The target was CodY, the GTP-sensing transcriptional pleiotropic repressor of Bacillota.

Target sequence: MVQIAFSTLSYSELEAIINIIGALEGNEGLLVASKIADQAGITRSVIVNALRKFESAGLIETRSLGMKGTYIKVLNEYLLEELKKKK

Starting nanobody, numbered sequentially along the chain: QVQLVESGGGLVQAGDSLRLSCAASGLTIGDYLMGWFRQAPGREREFVASIESKGTPVYGTDSVKGRFAISRDNAKNTMYLQMNSLKPEDTAVYYCAAGDPYIDGLDYDYWGQGTQVTVSS

Here is the predicted structure of the unmutated complex.
């Protein structure tokens, strides 16, 4: 299931997942996803698509906290291990 | 051709209430992160409140959270800001905005022209 979700990503979407999920300290956190993507040179549409794919697959949960950022929680414990394999 | 149009502003006395509306066209508000911002003269624009696609509200400060309520009516494609117990420091131009789901808070793609709220002491 995790591997199938990764296979649906474009290269840029994979880069988005690596940067955003890789910025978590542990399996959840409050992130400013747009700033992370801007620093990595990734467009907002790529971020939206990548996060939507992973949330739809049940791998992550997201919530908006307004100006504080986006809360992201990894729901699949295997996800972080798979990210290490991709980079 | 997305358009956001604010209304409901005006001149009121401290302690009064106002309800702002943001009528949207060219997008479905239920699919977006919708927000209210305000800007007083000589001040930076300030986040007031947002409502995400799942309907969860977020407020900028504790003072606003206790007095203001954001809501929406998806059937009318309209977002609201109920402002109670208004204070002179609430005086500002109020803007509605729409941004991408999943990416919050800092970058909104669409903005209204604003509606003036003036609270006299």

All structures were modelled, and their effects on binding were computed rather than measured.

The first variant combined the nanobody swaps Lys54Ala in CDR2 and Tyr102Arg, Ile103Val and Leu106Phe in CDR3. The starting design had no reliable binding mode, so the old residues had no assignable contacts. Predicted affinity decreased. The variant could not be placed reliably either, which left the loss unexplained.

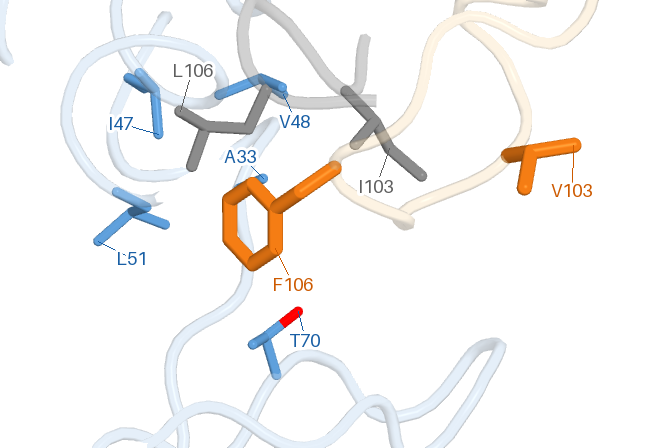
Leu106Phe and Ile103Val near target Ala33, Val48 and Leu51, with old side chains gray, new ones orange and target residues blue. These views use one predicted model apiece and draw its polar contacts as dashes; some don't hold up in repeat predictions, and the text doesn't count them.

Ser50Gly in CDR2 was paired with Asp104Tyr in CDR3, again at positions with no known partners. The pair was disfavored by the calculation. It removed a hydroxyl and traded an acid for an aromatic ring, but no dependable complex emerged to show which mattered.

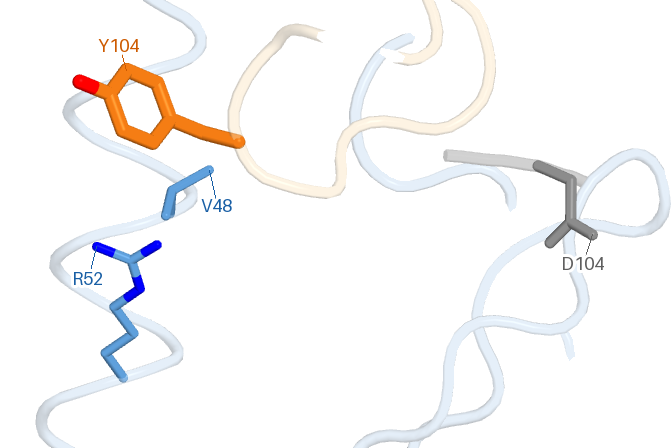
Asp104Tyr with target Val48 and Arg52.

Glu52Asp and Lys54Ser shortened two CDR2 side chains whose contacts were undefined. Together they were expected to hurt binding. The binding mode remained uncertain, and the starting design stayed the incumbent.

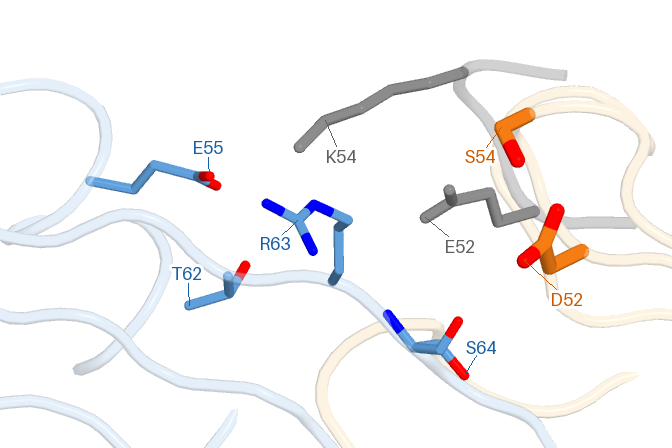
Glu52Asp and Lys54Ser with target Glu55, Thr62, Arg63 and Ser64.

Ser50Gly was then combined with Tyr102His, Asp104Met and Gly105Thr in CDR3, still without a trustworthy view of the original contacts. This set was predicted to diminish binding. The model again offered no structural explanation.

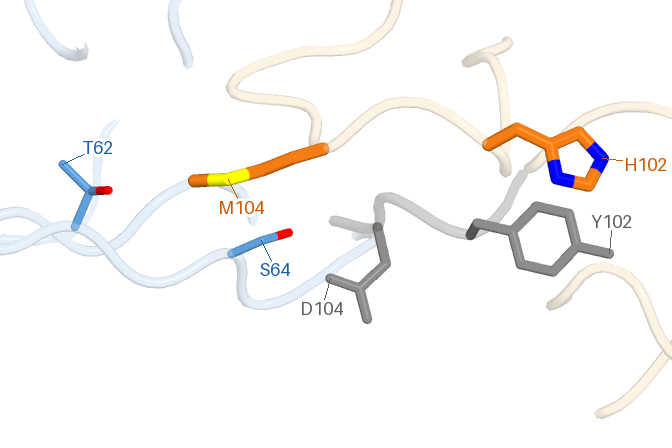
Asp104Met and Tyr102His with target Thr62 and Ser64.

Leu106Asp alone replaced a hydrophobic CDR3 residue, of unknown contacts, with a short acid. Predicted affinity increased greatly, and this variant became the incumbent. A well-defined complex appeared, with CDR2 against the target strand around Thr62 and Ser64 and CDR3 reaching the helix bearing Arg44 and Val48. Asp106 itself only grazed target Met67, so direct contact did not explain the gain. The acid may have favored a suitable loop shape, or complemented this rather basic surface.

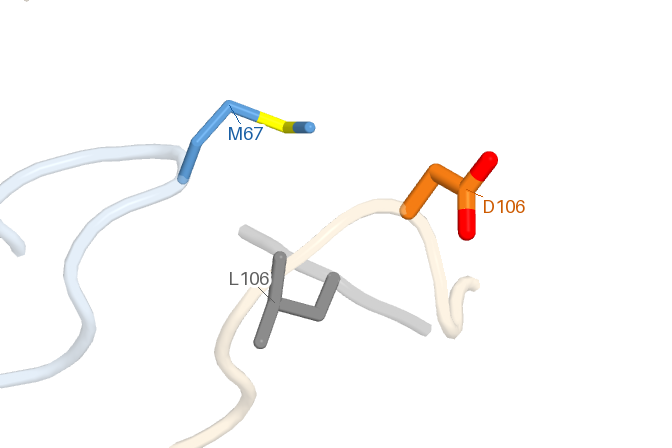
Leu106Asp with target Met67.

Glu52Lys, Lys54Arg, Tyr102Val and Asp104Thr altered both loops. Binder Glu52 had hydrogen-bonded to the backbone of target Ser64, while Lys54 had formed a salt bridge with target Glu55 and hydrogen bonds to Thr62. Tyr102 had packed against target Val48, Leu51, Arg52 and Thr62 and hydrogen-bonded to Glu55 and Thr70. Asp104 had touched target Val32 and hydrogen-bonded to Ala33 and Ser34. The variant was strongly disfavored by the calculation. The defined binding mode vanished, plausibly because several anchors were disturbed at once.

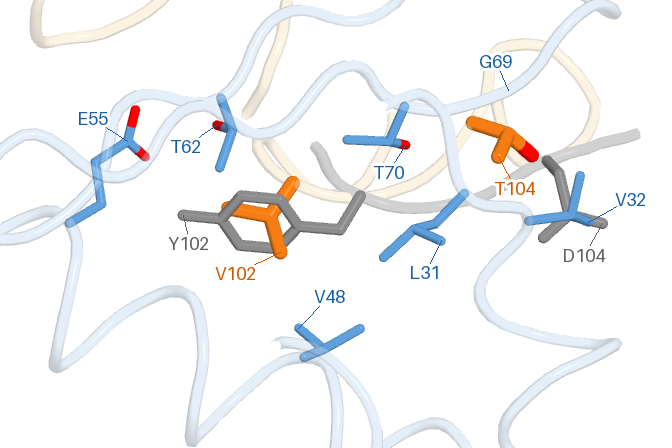
Tyr102Val and Asp104Thr with target Val32, Val48, Glu55 and Thr70.

Asp109Val changed a CDR3 acid that had formed a salt bridge with target Arg44. The swap was expected to reduce affinity sharply. No reliable complex remained. Lost negative charge may have been responsible, or a branched hydrophobic residue may have suited the base of the loop poorly.

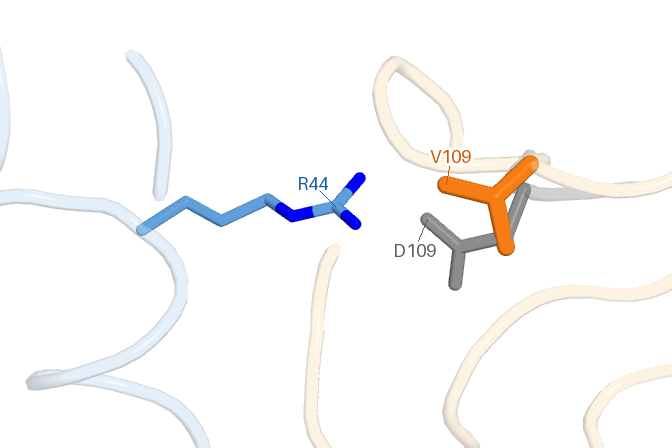
Asp109Val with target Arg44.

Asp100Met replaced a CDR3 residue that had rested against target Val48. Predicted affinity fell. Methionine reached further, touching target Arg44 and Ser45 as well as Val48, but the salt bridge from binder Asp109 to Arg44 disappeared. The extra packing apparently did not repay the weakened electrostatics around this arginine.

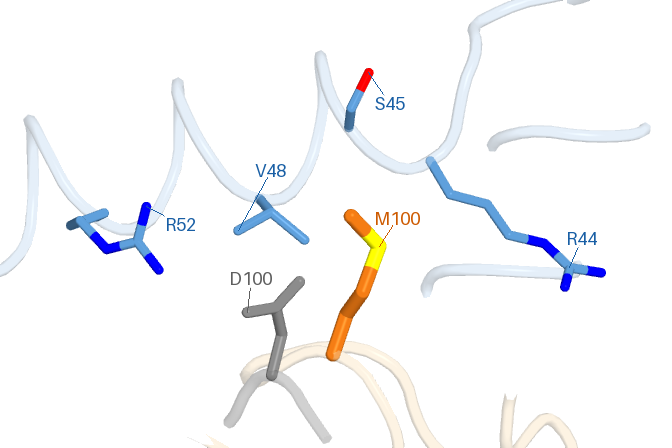
Asp100Met with target Arg44, Ser45, Val48 and Arg52.

Leu33Ser in CDR1 accompanied Gly105Ser in CDR3. Leu33 had only brushed target Ser64, whereas Gly105 had made a backbone-to-backbone hydrogen bond with target Met67. The pair was predicted to diminish binding severely. The nanobody lost its defined placement. Glycine may have permitted a backbone shape needed for that bond, although the leucine could also have supported the loops.

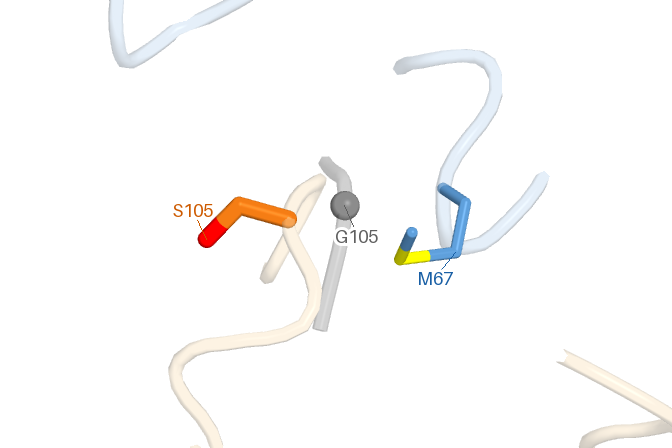
Gly105Ser with target Met67.

Leu33Ser was next joined by Asp100Glu, Tyr102Phe and Gly105Lys. The old residues had supplied, respectively, a light touch on target Ser64, packing on Val48, extensive packing with a hydrogen bond to Glu55, and the backbone bond to Met67. A large decrease in predicted affinity followed. The complex became uncertain. Phenylalanine kept the ring but lacked the hydroxyl suited to target Glu55, though its effect could not be separated from the others.

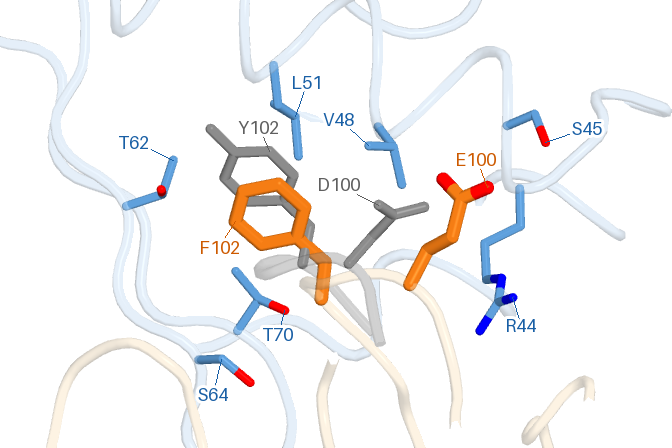
Tyr102Phe and Asp100Glu with target Arg44, Val48, Leu51 and Thr62.

Val58Thr in CDR2 was combined with Gly105His. Val58 had packed against target Leu65 and Gly66, next to the Met67 backbone held by Gly105. These swaps were expected to hurt binding. Thr58 hydrogen-bonded to target Arg63, but His105 only skimmed target Arg44, Gly66 and Met67. Despite some gains elsewhere, binder Phe47 lost target Met67, Asp107 lost its salt bridge to Arg44, and Lys54 lost a bond to Thr62. The new contacts seemed a poor exchange for the close fit around target Met67.

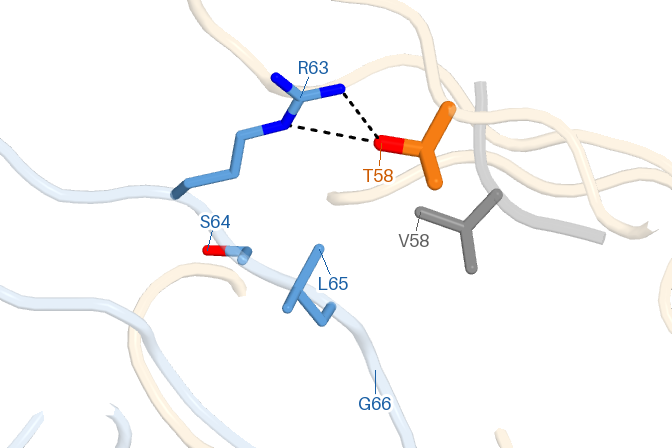
Val58Thr with target Arg63, Ser64, Leu65 and Gly66.

Glu52Asp and Asp109Glu shortened one acid and lengthened another. Glu52 had packed against target Ser64 and bonded to its backbone, and Asp109 had paired with target Arg44. The calculation favored this variant, which became the incumbent. Asp52 kept both Ser64 contacts, while Glu109 had no persistent partner, so the contacts did not explain the gain. The salt bridge at 109 was evidently dispensable here, suggesting that valine had cost charge or loop shape instead.

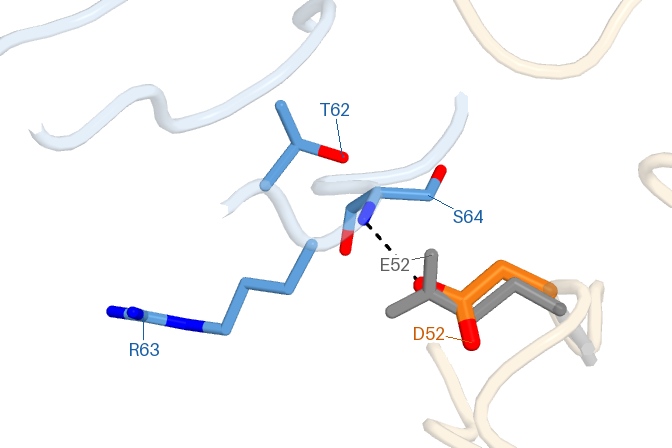
Glu52Asp with target Thr62, Arg63 and Ser64.

Ser53Arg and Pro57Ile in CDR2 came with Ile103Arg and Asp104Glu in CDR3. Ser53 and Pro57 had made no lasting target contact, Ile103 had packed on target Arg44, and Asp104 had engaged target Val32, Ala33 and Ser34. The combination was predicted to boost binding, and all four swaps were carried forward. Arg53 formed a salt bridge with target Glu55, and Glu104 kept the old contacts while adding one with target Arg44. Arg103 still packed on Arg44, and Ile57 made no steady contact. The new bridges may have outweighed the loss of the Asp107 bridge and the like charges brought together, Arg53 near target Arg52 and Arg103 near target Arg44.

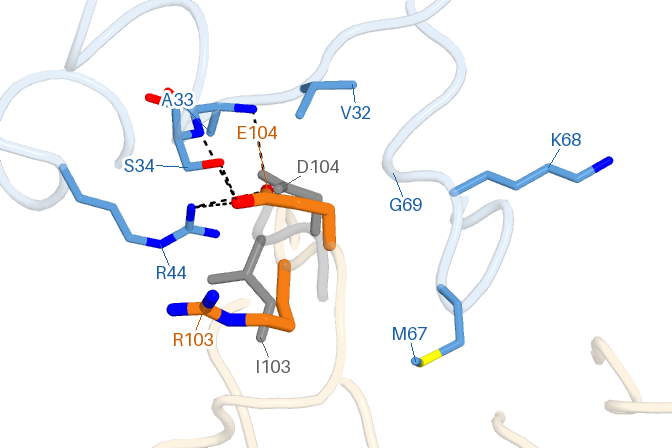
Asp104Glu and Ile103Arg with target Val32, Ala33, Ser34 and Arg44.

Pro101Asp and Tyr102Ala changed adjacent CDR3 residues. Pro101 had lain against target Arg52, and Tyr102 had packed among target Val48, Leu51, Arg52 and Thr62 while bonding to Glu55, Arg44 and Thr70. Predicted affinity dropped steeply. Asp101 gained a salt bridge with target Arg52, but Ala102 retained only the backbone bond to Arg44. An exposed ion pair probably could not replace the ring's packing, and losing proline may also have loosened the loop.

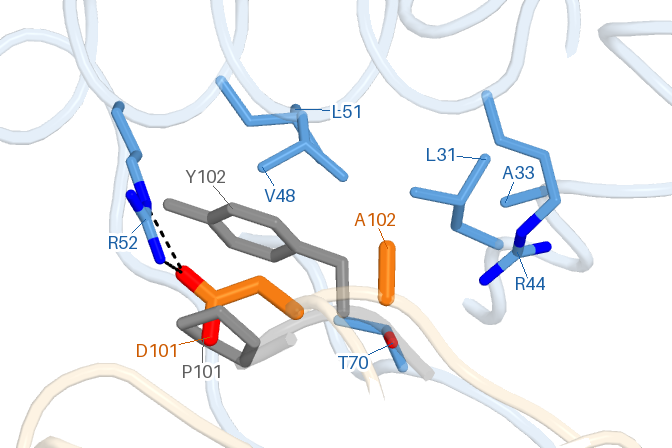
Tyr102Ala and Pro101Asp with target Arg44, Val48, Leu51 and Arg52.

Lys54Tyr was paired with Val58Thr. Lys54 had bridged to target Glu55 and bonded to the Thr62 backbone, while Val58 had covered target Leu65 and Gly66. The swaps were expected to reduce affinity substantially. No dependable binding mode survived. Thr58 had been compatible with a defined complex before, casting suspicion on the loss of the lysine's charge without proving it.

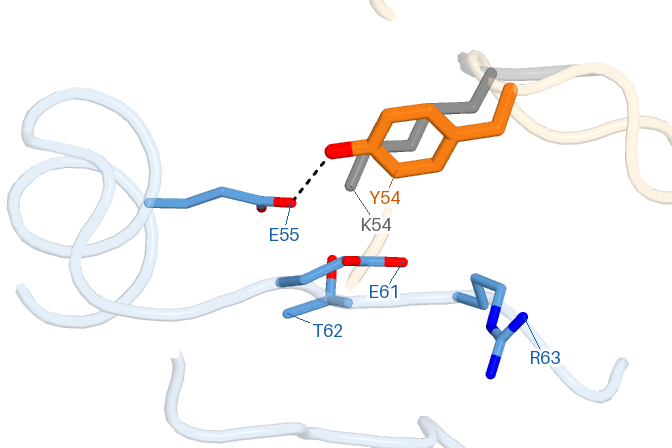
Lys54Tyr with target Glu55, Glu61, Thr62 and Arg63.

Lys54Glu, Thr56Leu, Tyr102His and Glu104Leu were introduced together. Lys54 had paired with target Glu55, Thr56 had packed on Arg63, Tyr102 had nestled against Val48 and Leu51, and Glu104 had bonded to Ala33, Ser34 and Arg44. The calculation heavily disfavored the set. The complex was no longer well defined. An acid at 54 would be expected to repel target Glu55, and leucine could not reproduce the carboxylate's bonds at 104.

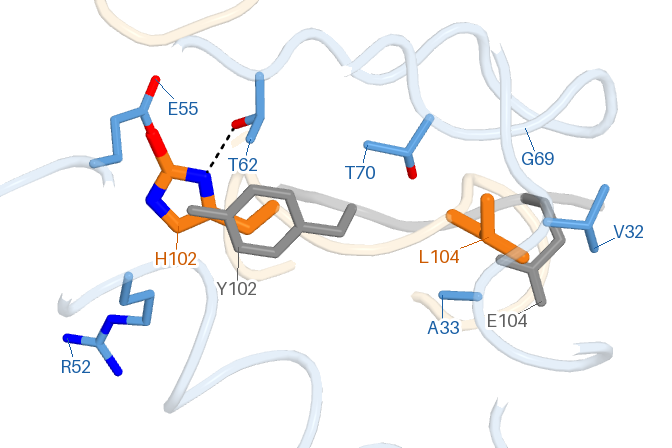
Glu104Leu and Tyr102His with target Val32, Ala33, Glu55 and Thr70.

Asp52Glu restored the original residue at the contact with target Ser64, while Tyr102Met replaced the ring lying against target Val48, Leu51, Arg52 and Thr62. Predicted affinity decreased greatly. The nanobody could not be placed reliably. Because Glu52 had supported a defined complex earlier, the likelier cause was methionine, which offered neither a flat ring nor a hydroxyl.

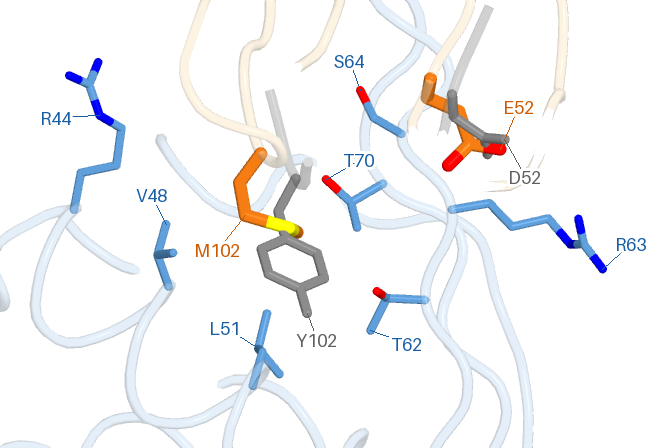
Tyr102Met and Asp52Glu with target Val48, Leu51, Thr62 and Ser64.

The best design overall carried Glu52Asp, Ser53Arg, Pro57Ile, Ile103Arg, Asp104Glu, Leu106Asp and Asp109Glu. It had a confidently modelled interface and far higher predicted affinity than the start.

Final sequence: QVQLVESGGGLVQAGDSLRLSCAASGLTIGDYLMGWFRQAPGREREFVASIDRKGTIVYGTDSVKGRFAISRDNAKNTMYLQMNSLKPEDTAVYYCAAGDPYREGDDYEYWGQGTQVTVSS

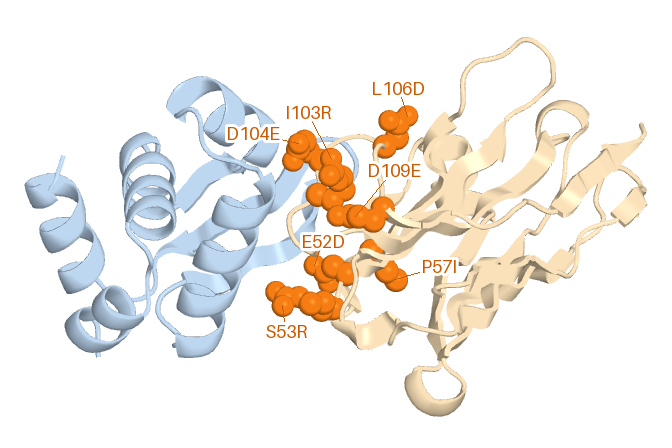
The whole final complex, with the target pale blue, the binder pale orange and side chains that differ from the start as orange spheres.

The predictions favored a tyrosine at binder position 102, packed among target Val48, Leu51, Arg52 and Thr62 and bonded to Glu55. Every variant replacing it fared worse, although none changed it alone. Around target Arg44 they favored acidic CDR3 side chains: Asp100 and Glu104 formed salt bridges, with Glu104 also bonding to target Ala33 and Ser34. Single swaps supported acids over the hydrophobic residues tried at 100, 106 and 109.

In CDR2, the favored design presented Arg53 and Lys54 to target Glu55, Asp52 to the Ser64 backbone, and Val58 to Leu65 and Gly66. Target Met67 was held by the backbone of binder Gly105 and by packing from Asp106 and framework Phe37 and Phe47. The calculations argued against neutralizing the CDR3 acids and, less directly, against adding a side chain at 105, removing the positive charge at 54, or giving up the ring and hydroxyl at 102.